The target is the plasmid stabilization system protein ParE from Belliella.

Target sequence: MNYKVVWTEEAEISLSEVIDYLDKKWYQKQVLRFLEKLDKTISIVRETPLIYPEFGPLKVRRALINKQTSLFFKIEKDDIIILSVRDNKRSPRF

Starting nanobody, numbered sequentially along the chain: EVQLVESGGGLVQAGGSLRLSCVASGISSKILFTAWYRQPPGNERDWVATIYRPSYFNADSVKGRFTVSRDNAKNTLYLQMNSLEPEDTATYYCWDLSRQIWGQGTLVTVSS

A model of the two together, with the target as the first chain:
């Protein structure tokens, strides 16, 4: 219901890498659009995290931010733990 | 619990400057991605600037006049506003994207 959103250090680093790439290759508008989609994705994950199926032994869930990028998270007690932000063509790091 | 508290607003003459602060209190973890928004009287909340580590982005309407910075040791985000114009009059809010929380706002009034 009102899950607390917590970011791991790896999640912070991986998000920063995505934003740095967008900032380097694209204009400000594309970075801001990505941040807007990220914000909406986190909001949906916080509200209804169980609609995202678990995969792997670590109970990780994946939410699409856009066609190129996904948010990886898990649920622990009252927390949504953001694990990483990754390009959809790359293996997640956990 | 986590709160964001803005301060530094007030009345200033056109051409003047103000520095706003947004302090995160009750947080055991750092501010990751934060933004400044403003809401002019009778209007919707508009984006002003975003910071995510050493990089920042400003809305076109404030480029060259506003600078955002962060002091991670104090969990504080700053907005330096220079060359203020009457259209900058608004309540200024900080937004923590990571935790999905708003501050309560601080009023800036720019007189001509």
């Amino acid at each position: 219901m009102n899950y607390k959103v917590v970011w791991t250090e790896e999640a912070e680093i991986s998000l920063s890498e995505v934003i740095d790439y967008l900032d380097k290759k694209w204009y400000q508008k594309q970075v801001l659009r990505f941040l807007e989609k990220l914000d909406k994705t986190i909001s949906i994950v916080r509200e209804t995290p169980l609609i995202y199926p678990e995969f792997g032994p670590l109970k990780v869930r994946r939410a699409l931010i856009n066609k190129q990028t996904s948010l990886f998270f898990k649920i622990e007690k009252d927390d949504i733990i953001i694990l990483s932000v990754r390009d959809n063509k790359r293996s997640p790091r956990f | 619990e986590v709160q964001l508290v803005e301060s530094g607003g007030g009345l200033v003459q056109a051409g003047g400057s103000l520095r706003l602060s947004c302090v995160a209190s009750g947080i055991s973890s750092k501010i990751l991605f934060t933004a400044w928004y403003r809401q002019p009287p009778g209007n919707e909340r508009d984006w002003v600037a975003t910071i995510y580590r050493p990089s920042y982005f400003n809305a076109d309407s404030v480029k060259g006049r506003f600078t955002v910075s962060r002091d991670n040791a104090k969990n504080t985000l700053y907005l330096q506003m220079n060359s203020l114009e009457p259209e900058d009059t608004a309540t200024y809010y900080c937004w923590d994207l990571s935790r999905q929380i708003w501050g309560q706002g601080t009023l800036v009034t720019v007189s001509s």

All structures and binding outcomes here are computed predictions, not measurements.

## Variant 1: position 33

The first change is phenylalanine 33 to lysine, in CDR1, where the ring rests on target Leu15 and Ile19. It is predicted to reduce affinity, so the starting design remains the incumbent. No reliable pose emerges, probably because a charge suits this nonpolar patch poorly.

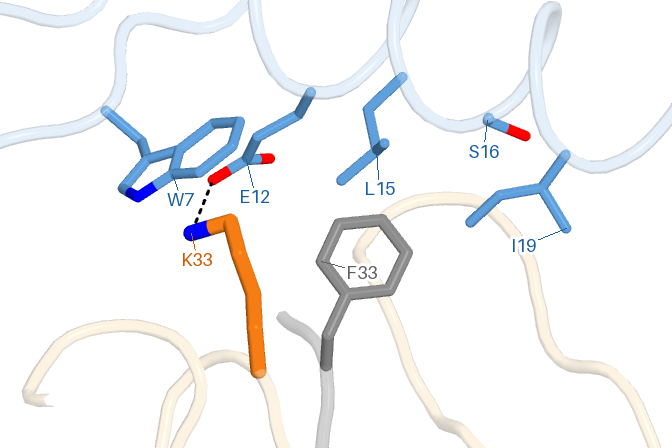
Phenylalanine 33 to lysine near target Leu15 and Ile19, with the old side chain gray, the new one orange and target residues blue. The close-ups each come from a single predicted structure, whose polar contacts are dashed; some don't hold up in repeat predictions, and the text doesn't count them.

## Variant 2: position 97

In CDR3, the change is leucine 97 to threonine. The leucine lies against target Leu38 and Asp39. Predicted binding improves, and this variant becomes the incumbent. Thr97 keeps the Asp39 contact, while binder Phe33 shifts from target Ile19 to Leu38. A smaller, more polar residue may sit better beside the carboxylate.

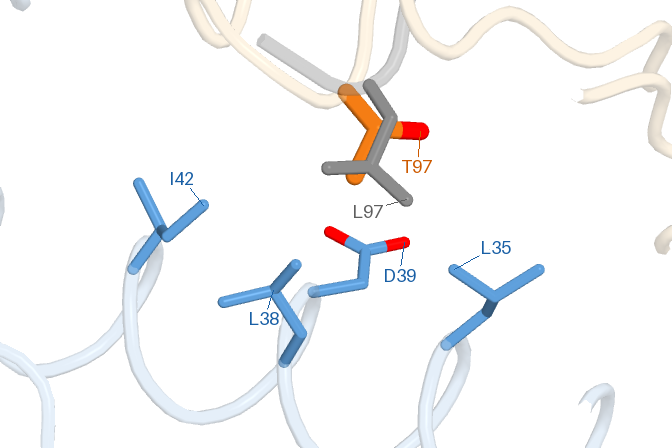
Leucine 97 to threonine, with target Leu38 and Asp39.

## Variant 3: position 57

Next comes phenylalanine 57 to aspartate, in CDR2. The ring covers target Gln28, Val31, Leu32 and Leu35. With this change, the target is expected to be held far more weakly, and the incumbent stays. The complex cannot be modelled with confidence; a short, charged side chain is probably a poor cover for this largely hydrophobic helix face.

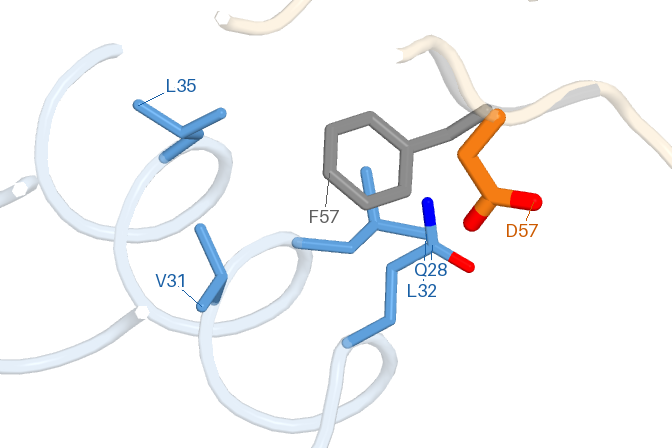
Phenylalanine 57 to aspartate, overlaid on the earlier design's pose, with target Gln28, Val31, Leu32 and Leu35.

## Variant 4: position 53

Changing arginine 53 to histidine alters a CDR2 residue that forms a salt bridge with target Asp20. The modelled association is about as strong as the incumbent's, and arginine stays. His53 makes no lasting contact, which suggests that the bridge contributes little in this design.

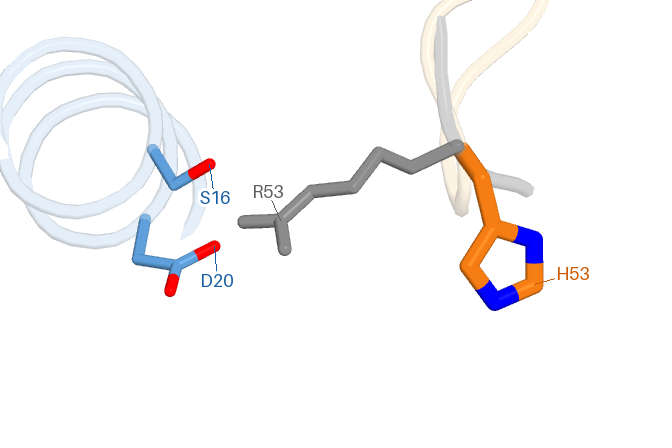
Arginine 53 to histidine, with target Ser16 and Asp20.

## Variant 5: position 98

The change is serine 98 to methionine, in CDR3. The serine touches target Trp7 and hydrogen-bonds to it through the backbone. This is a predicted affinity-enhancing change, giving a new incumbent. Met98 preserves both interactions and reaches target Glu12 and Leu15, so its longer, nonpolar chain probably fills space that serine leaves open.

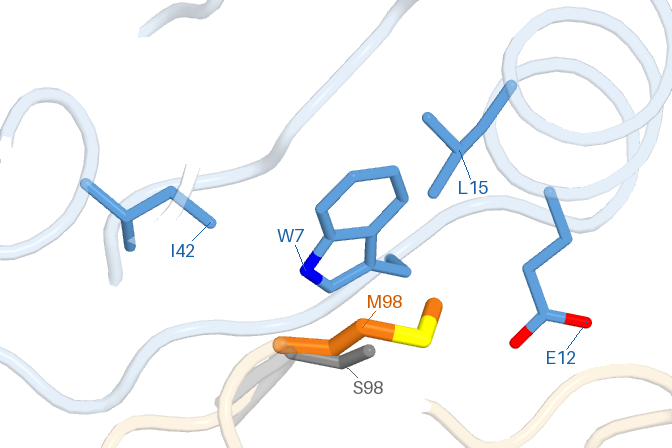
Serine 98 to methionine, with target Trp7, Glu12 and Leu15.

## Variant 6: positions 29, 33, 50 and 99

This variant combines serine 29 to arginine, phenylalanine 33 to tyrosine, threonine 50 to alanine and arginine 99 to tyrosine. Ser29 hydrogen-bonds to target Glu12, and Arg99 forms a salt bridge with it. Phe33 meets target Leu15, Ile19 and Leu35, the last also grazed by Thr50.

Computed binding falls sharply, and the incumbent stands. Arg29 takes over the bridge to Glu12, and Tyr33 hydrogen-bonds to target Ser16. However, binder positions 33, 50 and 57 all lose Leu35, and binder Gln100 loses its bond to target Asp39. These losses may outweigh the gains, though no single change can be blamed.

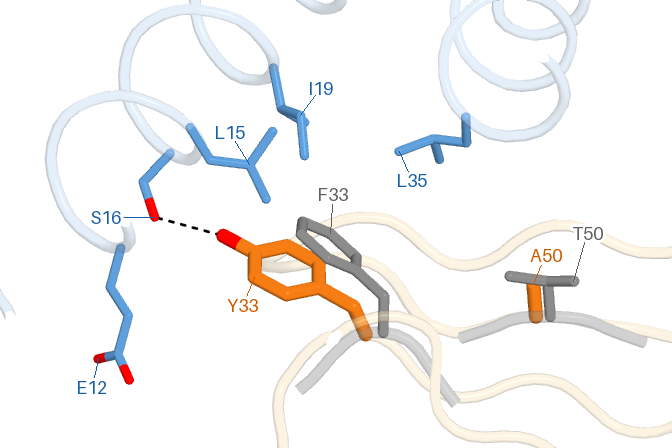
Phenylalanine 33 to tyrosine and threonine 50 to alanine, with target Leu15, Ser16, Ile19 and Leu35.

## Variant 7: positions 31, 52, 53 and 100

The changes are isoleucine 31 to leucine, tyrosine 52 to glycine, arginine 53 to serine and glutamine 100 to alanine. Ile31 touches target Ser16, while Arg53 bonds to Ser16 and Asp20. Tyr52 rests on target Ile19, Val31 and Leu35 and bonds to Asp23. Gln100 bonds to target Asp39 and the Ser43 backbone.

A much looser hold on the target is predicted, so none is kept. Positions 31, 52 and 53 disengage, and Ala100 makes only a backbone hydrogen bond to target Arg46. Stripping so much interface probably explains the result.

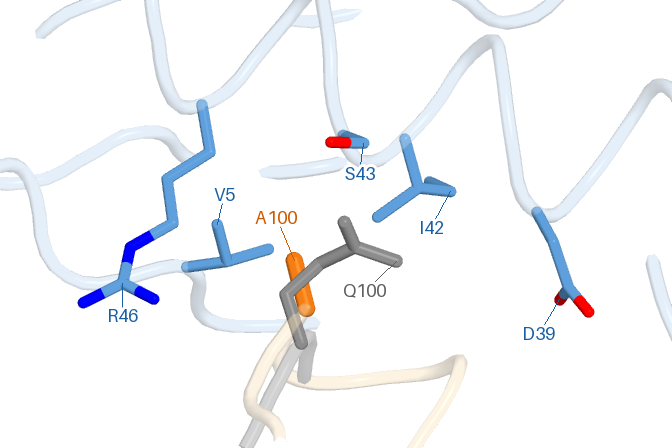
Glutamine 100 to alanine, with target Asp39, Ile42, Ser43 and Arg46.

## Variant 8: positions 30, 31, 55 and 56

Here lysine 30 to arginine and isoleucine 31 to leucine in CDR1 accompany serine 55 to tyrosine and tyrosine 56 to threonine in CDR2. Lys30 pairs with target Glu9, Ile31 touches Ser16, Tyr56 brushes Gln28, and Ser55 has no regular partner.

The modelled association is stronger than the incumbent's, and all four changes carry forward. Arg30 pairs with target Glu12, while Leu31 and Thr56 make no persistent contact. Tyr55 spreads over target Ile19, Asp23, Gln28 and Val31, hydrogen-bonding to Asp23. A hydroxyl-tipped ring plausibly suits this mixed surface, but its contribution is not isolated.

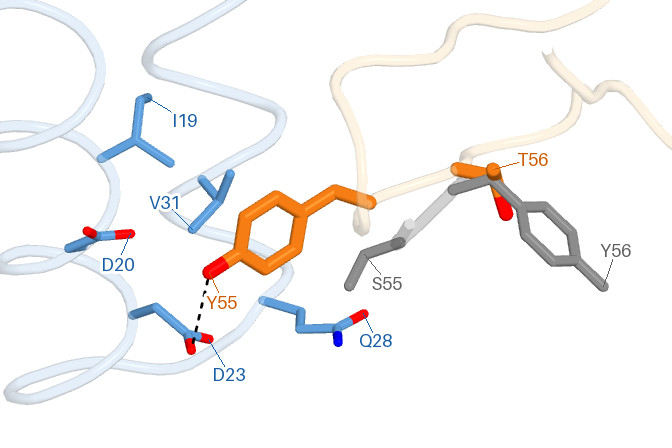
Serine 55 to tyrosine and tyrosine 56 to threonine, with target Ile19, Asp23, Gln28 and Val31.

## Variant 9: position 100

The change is glutamine 100 to methionine, in CDR3. The glutamine lies along target Ile42, Ser43 and Arg46, bonding to Asp39 and the Ser43 backbone. The prediction is a large loss of affinity, so glutamine stays. Met100 keeps the packing and gains a backbone bond to Arg46, but loses the glutamine's hydrogen bonds; binder Trp95 also loses its bond to Asp39. That carboxylate appears to need polar partners.

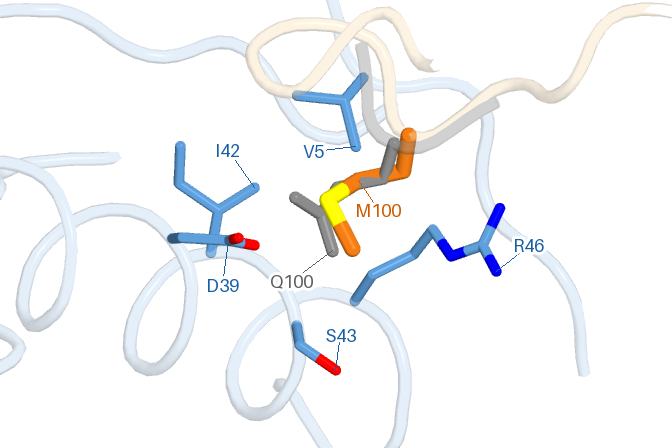
Glutamine 100 to methionine, with target Asp39, Ile42, Ser43 and Arg46.

## Variant 10: position 99

Changing arginine 99 to proline affects a CDR3 residue that now only skims target Val5. Predicted binding is greatly reduced, and the incumbent holds. Pro99 skims Val5 too, but neighboring Met98 loses target Glu12. Proline's restricted backbone may distort the loop.

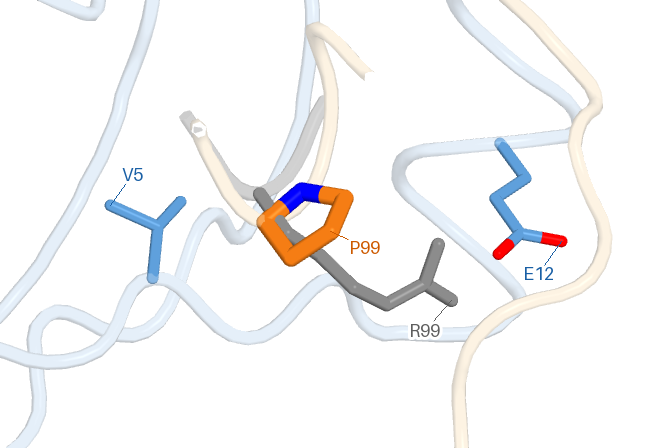
Arginine 99 to proline, with target Val5 and Glu12.

## Variant 11: position 54

Next is proline 54 to aspartate, at a CDR2 position with no sustained target contact. The target is expected to be held more tightly, making this the incumbent. Asp54 also stays clear of the target, but adjacent Arg53 regains a hydrogen bond to target Ser16 and the bridge to Asp20. The benefit is probably indirect, perhaps through a more flexible loop.

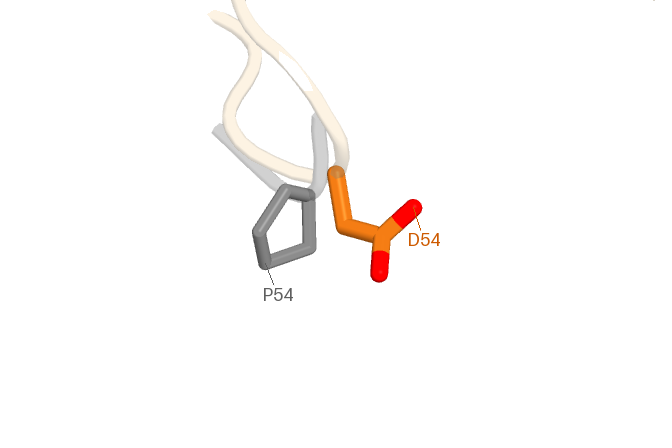
Proline 54 to aspartate, with no target residue near enough to draw.

## Variant 12: position 52

The change is tyrosine 52 to methionine, in CDR2. The tyrosine now nestles against target Leu15, Ile19 and Leu35 and hydrogen-bonds to the Ser16 backbone. The computed association is far weaker than the incumbent's, so tyrosine stays. Met52 keeps Leu15 and Leu35 but loses Ile19 and the hydrogen bond. Hydrophobicity alone seems insufficient.

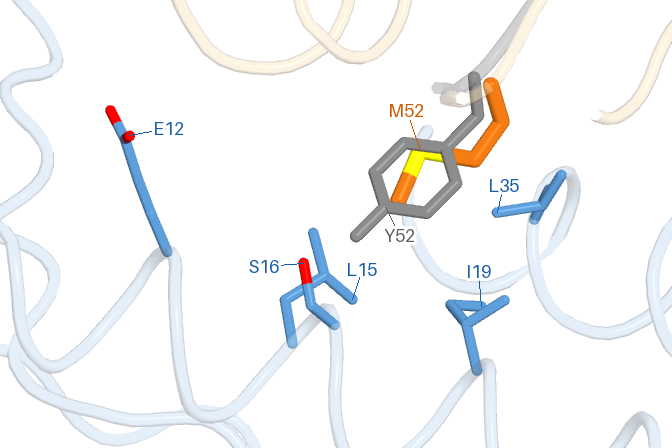
Tyrosine 52 to methionine, with target Leu15, Ser16, Ile19 and Leu35.

## Variant 13: position 52

Changing tyrosine 52 to glutamate puts an acid in place of the same ring and its bond to target Ser16. This is predicted to reduce affinity greatly and is not kept. Glu52 touches target Ile19 and Leu35 but loses Leu15 and the hydrogen bond. Burying a charge among these residues is probably costly.

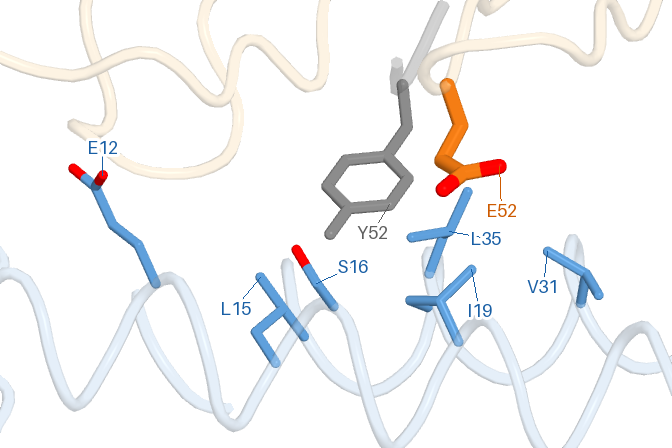
Tyrosine 52 to glutamate, with target Leu15, Ser16, Ile19 and Leu35.

## Variant 14: positions 34, 53, 58 and 98

This variant combines threonine 34 to alanine, arginine 53 to glycine, asparagine 58 to tyrosine and methionine 98 to proline. Thr34 and Asn58 have no stable target contacts. Arg53 engages target Ser16 and Asp20, and Met98 meets Trp7 and Glu12.

Modelled binding drops steeply, leaving the incumbent in place. Ala34 and Tyr58 add no contacts, Gly53 loses the arginine's, and Pro98 keeps Trp7 but loses Glu12. Lost contacts and altered loop shapes may both contribute.

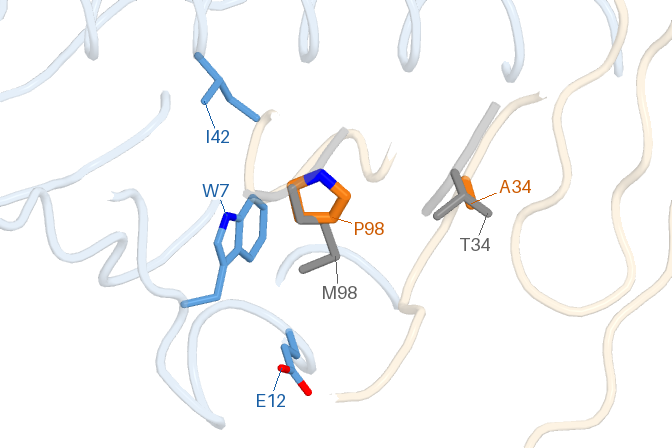
Methionine 98 to proline and threonine 34 to alanine, with target Trp7, Glu12 and Ile42.

## Variant 15: position 52

With tyrosine 52 to asparagine, a small amide replaces the ring lying on target Leu15, Ile19 and Leu35. The expected hold on the target is much weaker, and tyrosine remains. Asn52 only grazes target Ile19, Val31 and Leu35, while binder Asp54 ends up near the like-charged target Asp20. Like methionine and glutamate, asparagine misses the Ser16 bond, suggesting that the site needs both tyrosine's bulk and its hydroxyl.

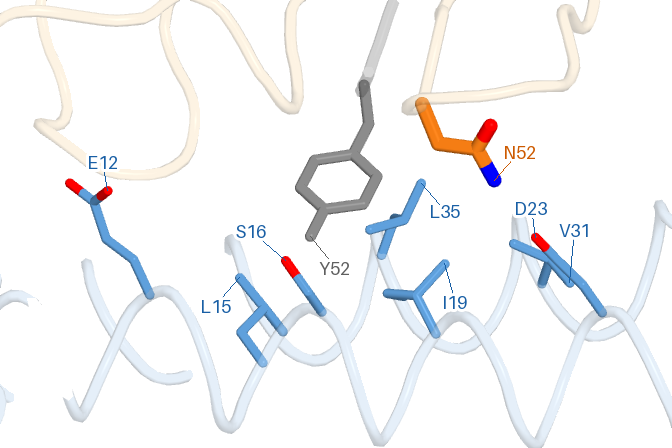
Tyrosine 52 to asparagine, with target Leu15, Ser16, Ile19, Val31 and Leu35.

## Variant 16: position 30

The change is arginine 30 to lysine, restoring the original CDR1 residue where arginine now just brushes target Glu12. The predicted association is about as strong as the incumbent's, and arginine stays. Lys30 finds no consistent partner, so this position seems peripheral.

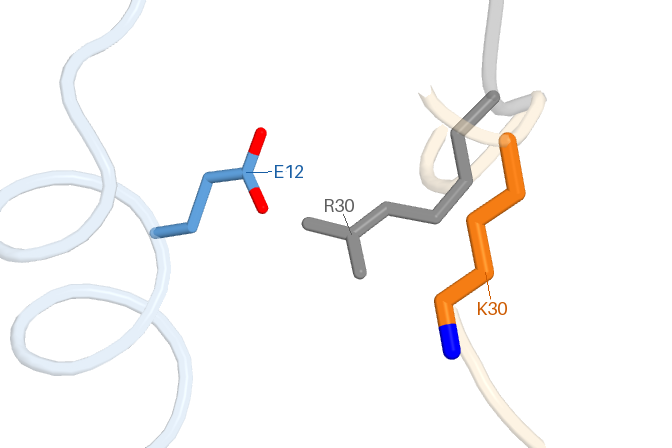
Arginine 30 to lysine, with target Glu12.

## The resulting design

Variant 11 is the best overall, with a confidently modelled interface and far better predicted binding than the start. It carries Arg30, Leu31, Asp54, Tyr55, Thr56, Thr97 and Met98.

Final sequence: EVQLVESGGGLVQAGGSLRLSCVASGISSRLLFTAWYRQPPGNERDWVATIYRDYTFNADSVKGRFTVSRDNAKNTLYLQMNSLEPEDTATYYCWDTMRQIWGQGTLVTVSS

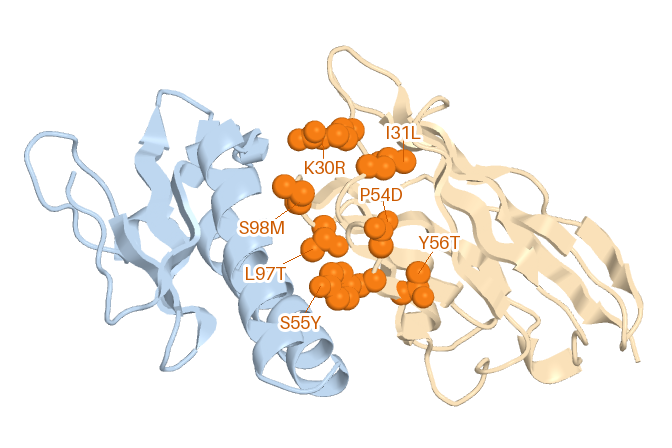
The final complex, with the target pale blue, the binder pale orange and side chains that differ from the start as orange spheres.

## What the target wants

The predictions favor aromatic residues over the target's hydrophobic helix faces: binder Phe33 on Leu35 and Leu38, Tyr52 on Leu15, Ile19 and Leu35, and Phe57 on Val31 and Leu32. Tyr55 extends this cover toward target Asp23, though it is tested only alongside other changes.

In CDR3, they favor a long nonpolar residue at 98 against target Trp7, and polar partners around target Asp39: a small threonine at 97 and hydrogen bonds from Trp95 and Gln100. Replacing proline 54 with aspartate appears to help indirectly, while the arginines at 30 and 53 each tolerate a replacement.

The predictions disfavor charges at binder positions 33, 52 and 57, smaller side chains in place of Tyr52, a nonpolar residue at 100, and proline at 99.